Side-chain changes in a minibinder designed against SinR

The target was the HTH-type transcriptional regulator SinR.

Target sequence: MNLGRAITLCRKQRGWNQAQLAEKAEISVSYLSLLEQNKRKDPTLSVIQKIAEALAVPSGILFFLAADQTELAGLPLDLQEKLSFTALQLLNEEPSEQALL

Starting binder sequence: SPEVDKELARLTGEVKALIDEVERLGLGILSDEERDKFFFAIFILFLFSELIAETKDKKAKEKFKKQMIEALKNSKKVLKNLIEIAKAKKAAQ

This is the structural model for those sequences.
Amino acid sequence: MNLGRAITLCRKQRGWNQAQLAEKAEISVSYLSLLEQNKRKDPTLSVIQKIAEALAVPSGILFFLAADQTELAGLPLDLQEKLSFTALQLLNEEPSEQALL
Amino acid sequence: SPEVDKELARLTGEVKALIDEVERLGLGILSDEERDKFFFAIFILFLFSELIAETKDKKAKEKFKKQMIEALKNSKKVLKNLIEIAKAKKAAQ
Repeated sequence: MNLGRAITLCRKQRGWNQAQLAEKAEISVSYLSLLEQNKRKDPTLSVIQKIAEALAVPSGILFFLAADQTELAGLPLDLQEKLSFTALQLLNEEPSEQALL
Repeated sequence: SPEVDKELARLTGEVKALIDEVERLGLGILSDEERDKFFFAIFILFLFSELIAETKDKKAKEKFKKQMIEALKNSKKVLKNLIEIAKAKKAAQ
């Protein structure tokens, strides 16, 4: 699971720099930078929720983008397909969420 | 169904409590692979909760609730194992 890459992907899709995301998520820029580089691998649930809220991304989608294929293979196939569709819609559209899984 | 909702609520409460316990013991003591299992358990919790809330079709919603129950049973086993691992590692320090 690569949560740092998922955060970077969503932030860049928004056109934001790290300072903009860090401000909205109420975390330091240096802490966000370490998370995105995978140099901090121990974020709490609360921190993850603050980042997802700031990105206007459902936490489940943020984790889906972070998950590798072996982790996803444990989910029902119809759920994997629904997640893929929702994630693609999110990455191609504005942050205002129309559909969640 | 009332039985499915009751079981789902019970398992959700248990899994949340186990997540809190892992965080209390400290994620830093866990390996990268062990932390990945921890975050996957959180992923399951968020994913199904959001999916169920968004689903309007009653039959599809009930199917997702049953899938969540099975996934949470596995998450519970994984989280209990991570707690034992974390306790053993702290005792060795």

All structures and binding effects described here, however plausible, were computed rather than measured.

The first design carried Arg35→Glu in binder helix 2, where arginine lay against target Lys41 and hydrogen-bonded to its backbone. The change was predicted to weaken affinity greatly. The complex could not be modelled reliably, but losing that bond and placing an acid near target Asp42 were plausible causes.

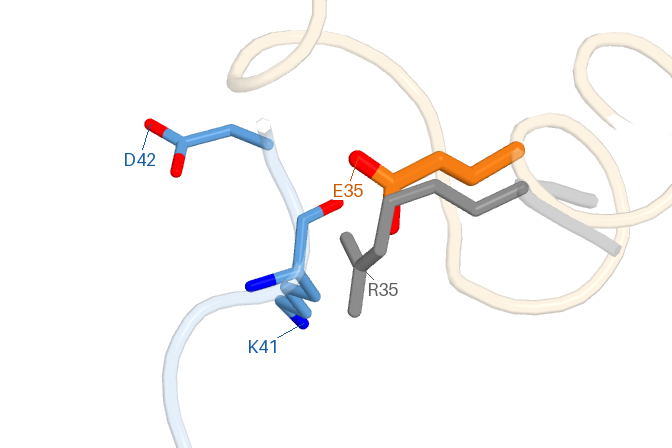
Arg35→Glu beside target Lys41 and Asp42, with the old side chain gray, the new one orange and target residues blue. Only one of the repeated predictions is pictured each time, with dashes for its possible hydrogen bonds; only those that persist from model to model count as bonds in the text.

Ile19→Phe replaced a helix 1 residue that only grazed target Leu45. The modelled interaction kept about the strength of the incumbent, the best design so far, which remained the starting sequence. Phenylalanine found no lasting target contact, suggesting that this position contributed little.

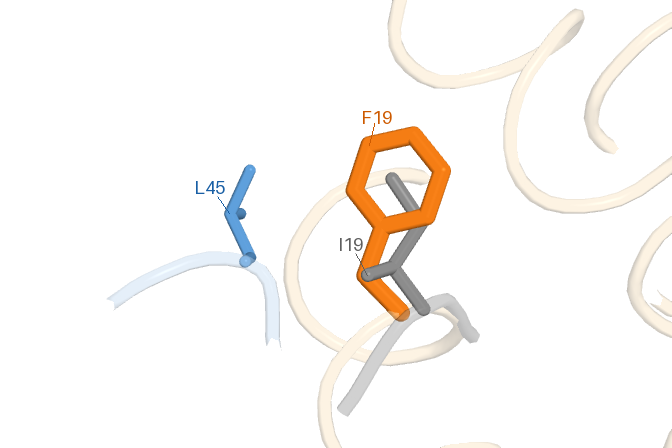
Ile19→Phe near target Leu45.

Phe46→His/Glu54→Met altered helix 2, where Phe46 contacted target Leu45, Gln49, Ser59 and Phe63, and Glu54 met target Leu101. In predicted binding, the pair was a step backward. No dependable binding arrangement emerged. A more polar ring may have suited the partly hydrophobic patch poorly, although neither change was tested alone.

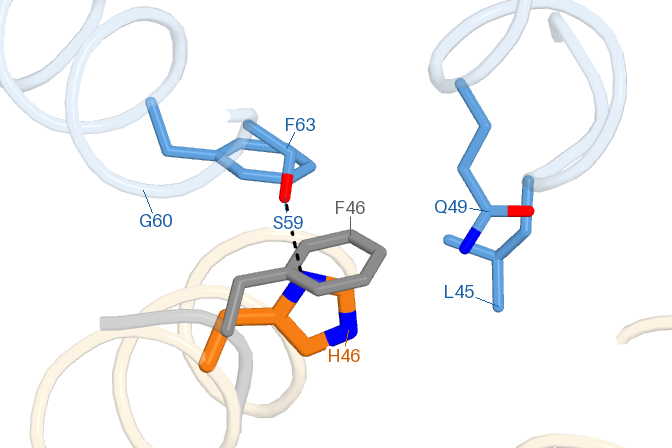
Phe46→His among target Leu45, Gln49, Ser59 and Phe63.

Leu47→Gly removed a helix 2 side chain that rested against target Leu75, Leu79 and Leu83. In silico this looked like a large upgrade, and the design became the incumbent. Glycine only brushed target Gly60, Leu79 and Leu83, while binder Arg35, Phe39 and Phe43 gained contacts with target Asp42, Leu3 and Leu83, respectively. Binder Asp36 and Phe46 lost some of theirs. The leucine had probably crowded the interface, and its removal may have let the helix settle differently.

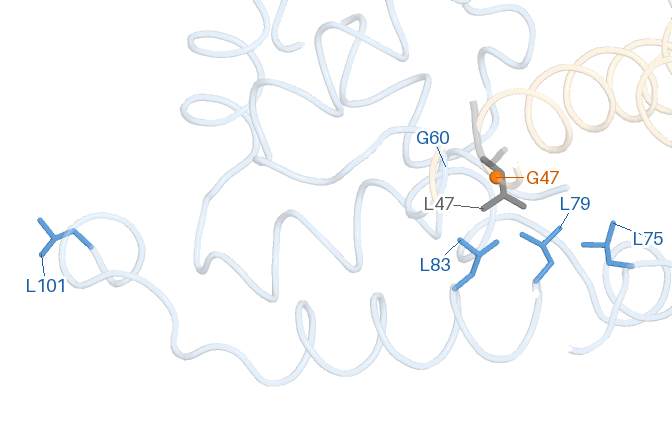
Leu47→Gly facing target Gly60, Leu75, Leu79 and Leu83.

Leu51→Val, one helical turn along, shortened a residue touching target Lys82 and Leu79. With it in place, the binder was predicted to outbind the incumbent by a wide margin, and the change was carried forward. Valine kept both contacts and added target Leu83, while binder Phe64 reached target Leu79. A side chain branched close to the backbone apparently fitted this target helix better.

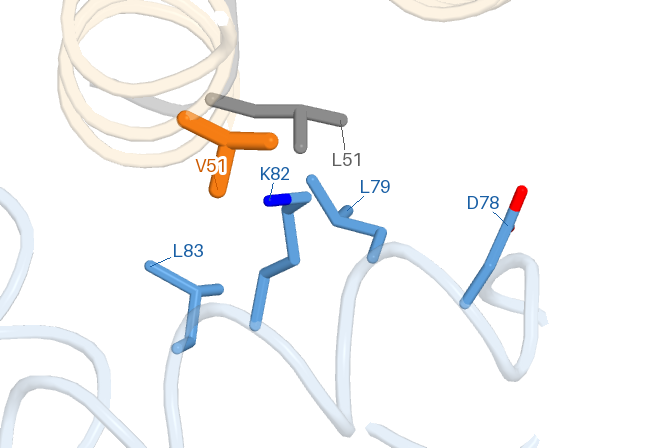
Leu51→Val against target Leu79, Lys82 and Leu83.

Arg35→Gly/Asp36→Arg replaced neighbours in helix 2. Arg35 bonded to the backbone of target Lys41 and touched Asp42, while binder Asp36 lay against target Met1, near the like-charged Glu71. Computationally, this binder bound far less favorably than the incumbent. Gly35 had no stable target contact, Arg36 scarcely reached Met1 and Glu71, and binder Phe39 and Phe40 lost packing. Losing the long side chain at 35 may have outweighed any relief of charge repulsion, though the effects were not separated.

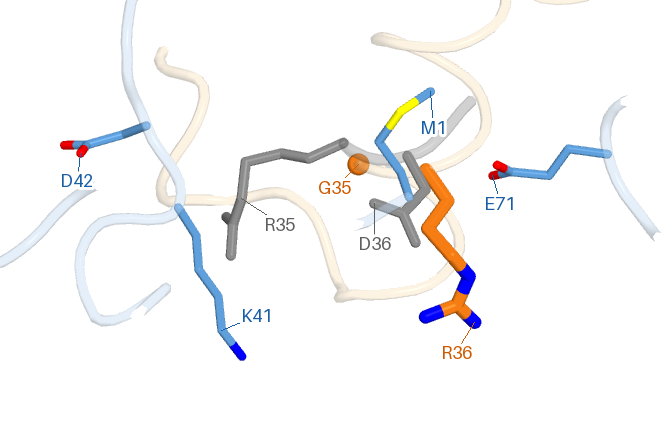
Arg35→Gly/Asp36→Arg with target Met1, Lys41, Asp42 and Glu71.

Asp32→Glu/Gly47→Ser lengthened a helix 2 acid paired with target Lys41 and added a small side chain near target Gly60, Leu79 and Leu83. Together the changes lowered predicted affinity. Glu32 kept the salt bridge and Ser47 pressed against target Leu83, while binder Phe40 lost target Met1 and Leu75. Renewed crowding at 47 would agree with the leucine result, but Glu32 could also have contributed.

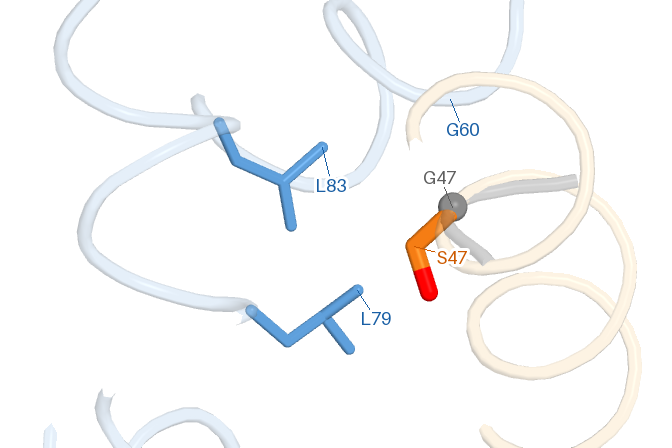
Gly47→Ser near target Gly60, Leu79 and Leu83.

Ile42→Leu/Phe43→Leu altered the middle of helix 2. Ile42 touched target Leu45 and Phe63, and Phe43 touched target Phe63, Phe64, Leu72, Leu75 and Leu83. The computed interaction gained strength, and this design became the incumbent. Leu42 kept the same partners, Leu43 retained target Phe63, Phe64 and Leu75, and binder Phe40, Phe46 and Phe48 picked up target Gly74, Phe63 and Pro76, respectively. The pair may have eased packing for the surrounding rings, but neither change could be credited alone.

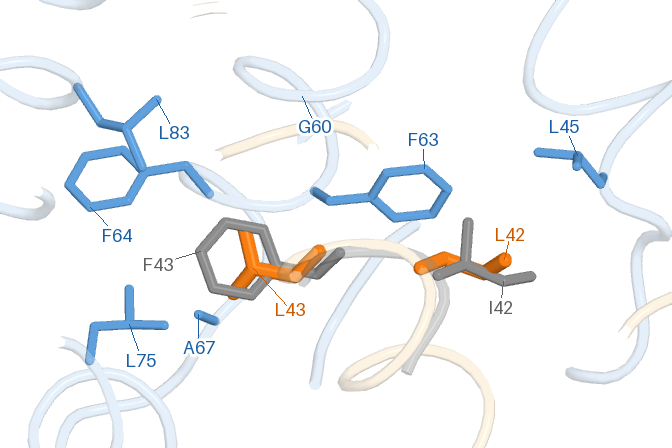
Ile42→Leu/Phe43→Leu against target Leu45, Phe63, Phe64 and Leu75.

Leu43→Val further shortened the residue facing target Phe63, Phe64 and Leu75. For modelled binding, this was a setback, and leucine was retained. Valine no longer touched target Phe64, and binder Arg35 and Phe39 lost target Asp42 and Leu3, respectively. It was probably too short to fill this hydrophobic site.

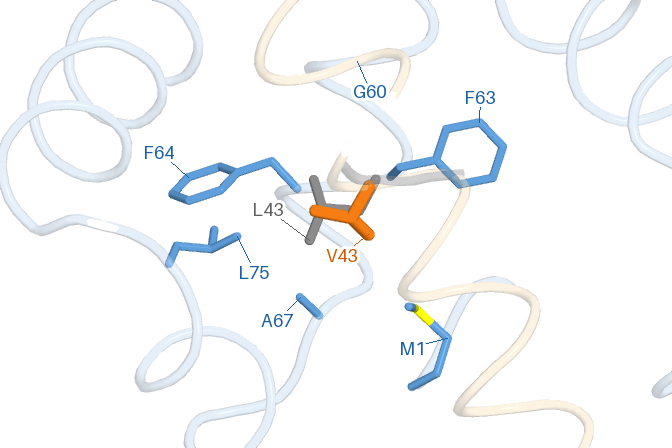
Leu43→Val beside target Phe63, Phe64 and Leu75.

Arg35→Lys exchanged the residue that contacted target Lys41 and Asp42 and bonded to the Lys41 backbone. The prediction showed little difference, so arginine stayed. Lysine still lay against Lys41 but made no backbone bond. Given the glutamate and glycine designs, a long, positive side chain seemed to matter more than that bond.

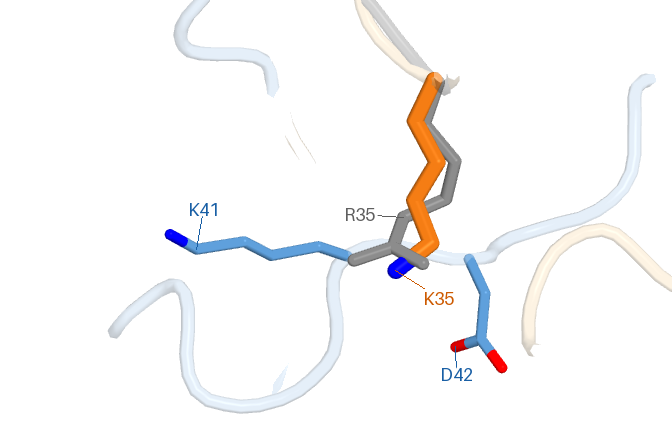
Arg35→Lys beside target Lys41 and Asp42.

Phe40→Tyr added a hydroxyl to a helix 2 ring lying on target Glu71, Gly74 and Leu75. The modelled binder appeared to match the incumbent and did not replace it. Tyrosine kept Glu71 and Leu75, suggesting that the ring supplied the useful packing.

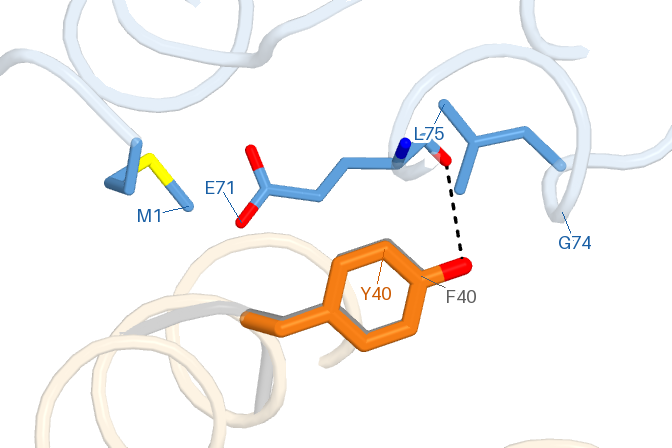
Phe40→Tyr with target Glu71, Gly74 and Leu75.

Phe48→Tyr made the same exchange at a helix 2 position touching target Pro76 and Leu79. Computed binding was comparable to that of the incumbent, which was kept. Tyrosine held only Leu79, so this ring's contact with Pro76 was probably dispensable.

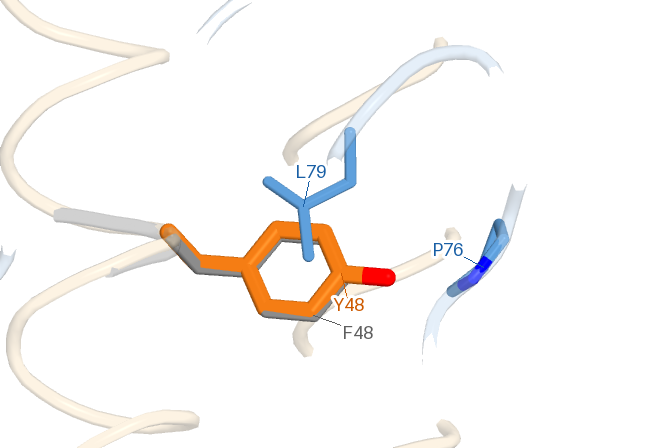
Phe48→Tyr near target Pro76 and Leu79.

Val51→Ile enlarged the residue set against target Leu79, Lys82 and Leu83. Expected affinity was essentially unchanged, and valine remained. Isoleucine kept the same partners. Because it shares valine's branching and leucine's size, shape seemed more important here than volume.

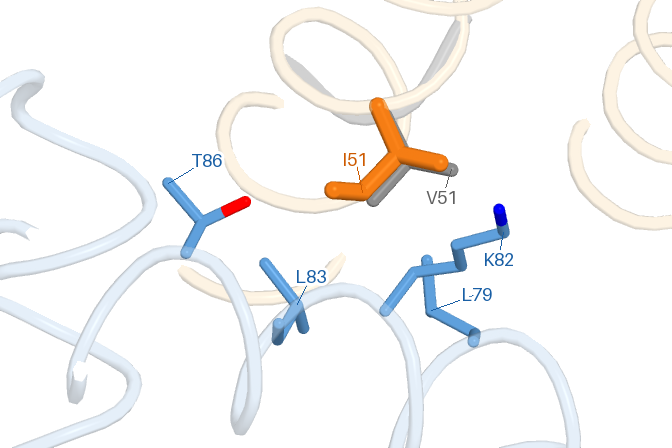
Val51→Ile against target Leu79, Lys82 and Leu83.

Val51→Tyr/Gln67→Tyr changed that same valine along with a helix 3 glutamine that touched target Pro76 and hydrogen-bonded to target Asp78. The predicted interaction was far weaker than the incumbent's. Tyr51 lost target Leu83, Tyr67 kept Pro76 without the hydrogen bond, and binder Phe64 lost target Lys82. An ill-fitting ring at 51, the missing bond, or both could have been responsible.

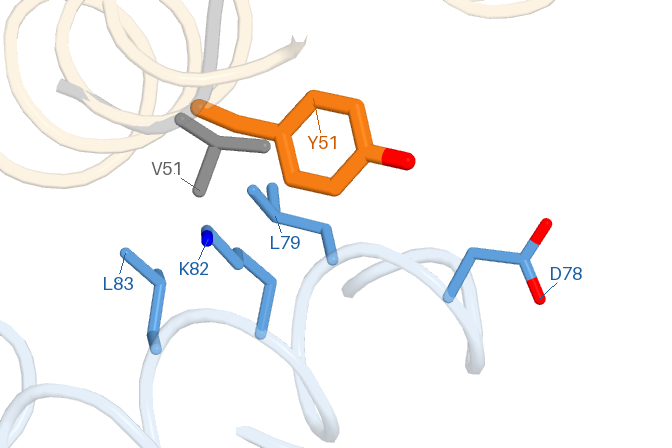
Val51→Tyr among target Asp78, Leu79, Lys82 and Leu83.

Asp36→Met/Phe46→Asp replaced the acid beside target Met1 and Glu71 and the ring covering target Leu45, Ser59 and Phe63. In predicted binding, this was a large step backward. Met36 rested on Glu71, while Asp46 hydrogen-bonded to Ser59 and kept Phe63 but lost Leu45. Placing a charge against hydrophobic residues was a likely cost, consistent with the histidine design, although both designs carried a second change.

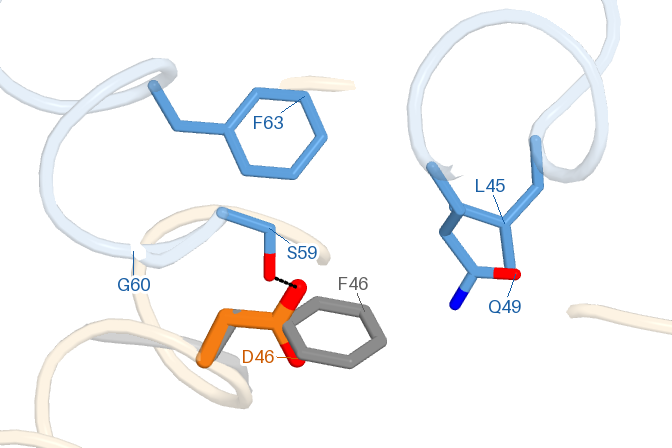
Phe46→Asp among target Leu45, Ser59 and Phe63.

Phe39→Tyr modified a helix 2 ring nestled among target Met1, Leu3, Pro43 and Ile48. In silico the result looked even, and the incumbent stood. Tyrosine kept those contacts and hydrogen-bonded to the backbone of target Lys41 and Pro43. The new bonds may only have repaid the cost of removing water from the hydroxyl.

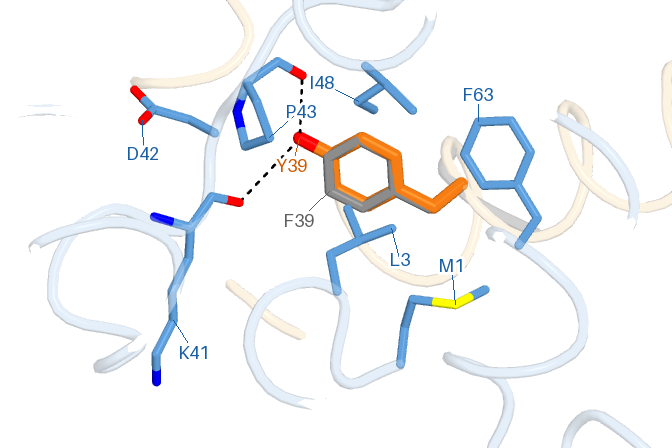
Phe39→Tyr among target Met1, Leu3, Lys41, Pro43 and Ile48.

The best design overall carried Ile42→Leu/Phe43→Leu/Leu47→Gly/Leu51→Val. It was predicted to bind far better than the starting design, and its interface was modelled with confidence.

Final binder sequence: SPEVDKELARLTGEVKALIDEVERLGLGILSDEERDKFFFALLILFGFSEVIAETKDKKAKEKFKKQMIEALKNSKKVLKNLIEIAKAKKAAQ

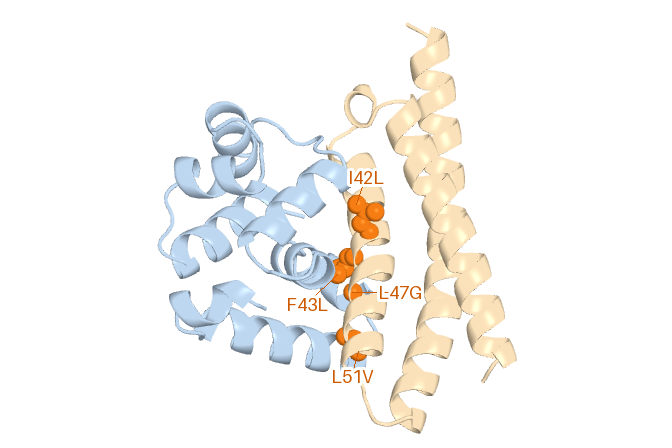
The final complex, with the target pale blue, the binder pale orange and side chains that differ from the start as orange spheres.

The predictions favored a hydrophobic face on binder helix 2, closely sized to the target. It had an aromatic ring at 39 against target Met1, Leu3, Pro43 and Ile48, and leucines at 42 and 43 with phenylalanine at 46 over target Leu45, Phe63, Phe64 and Leu75. The largest predicted gains came from glycine at 47 and valine at 51, facing target Leu79 and Leu83. Isoleucine served about equally at 51, as did tyrosine at 39, 40 or 48. Around this core, the favored designs kept arginine or lysine at 35, an acid at 32 paired with target Lys41, and a hydrogen bond from binder Gln67 to target Asp78.

The predictions argued against glutamate at 35, valine at 43 and leucine at 47 or 51. Less certainly, because the evidence came from paired changes, they also disfavored glycine at 35, polar or charged residues at 46, serine at 47 and tyrosine at 51 or 67.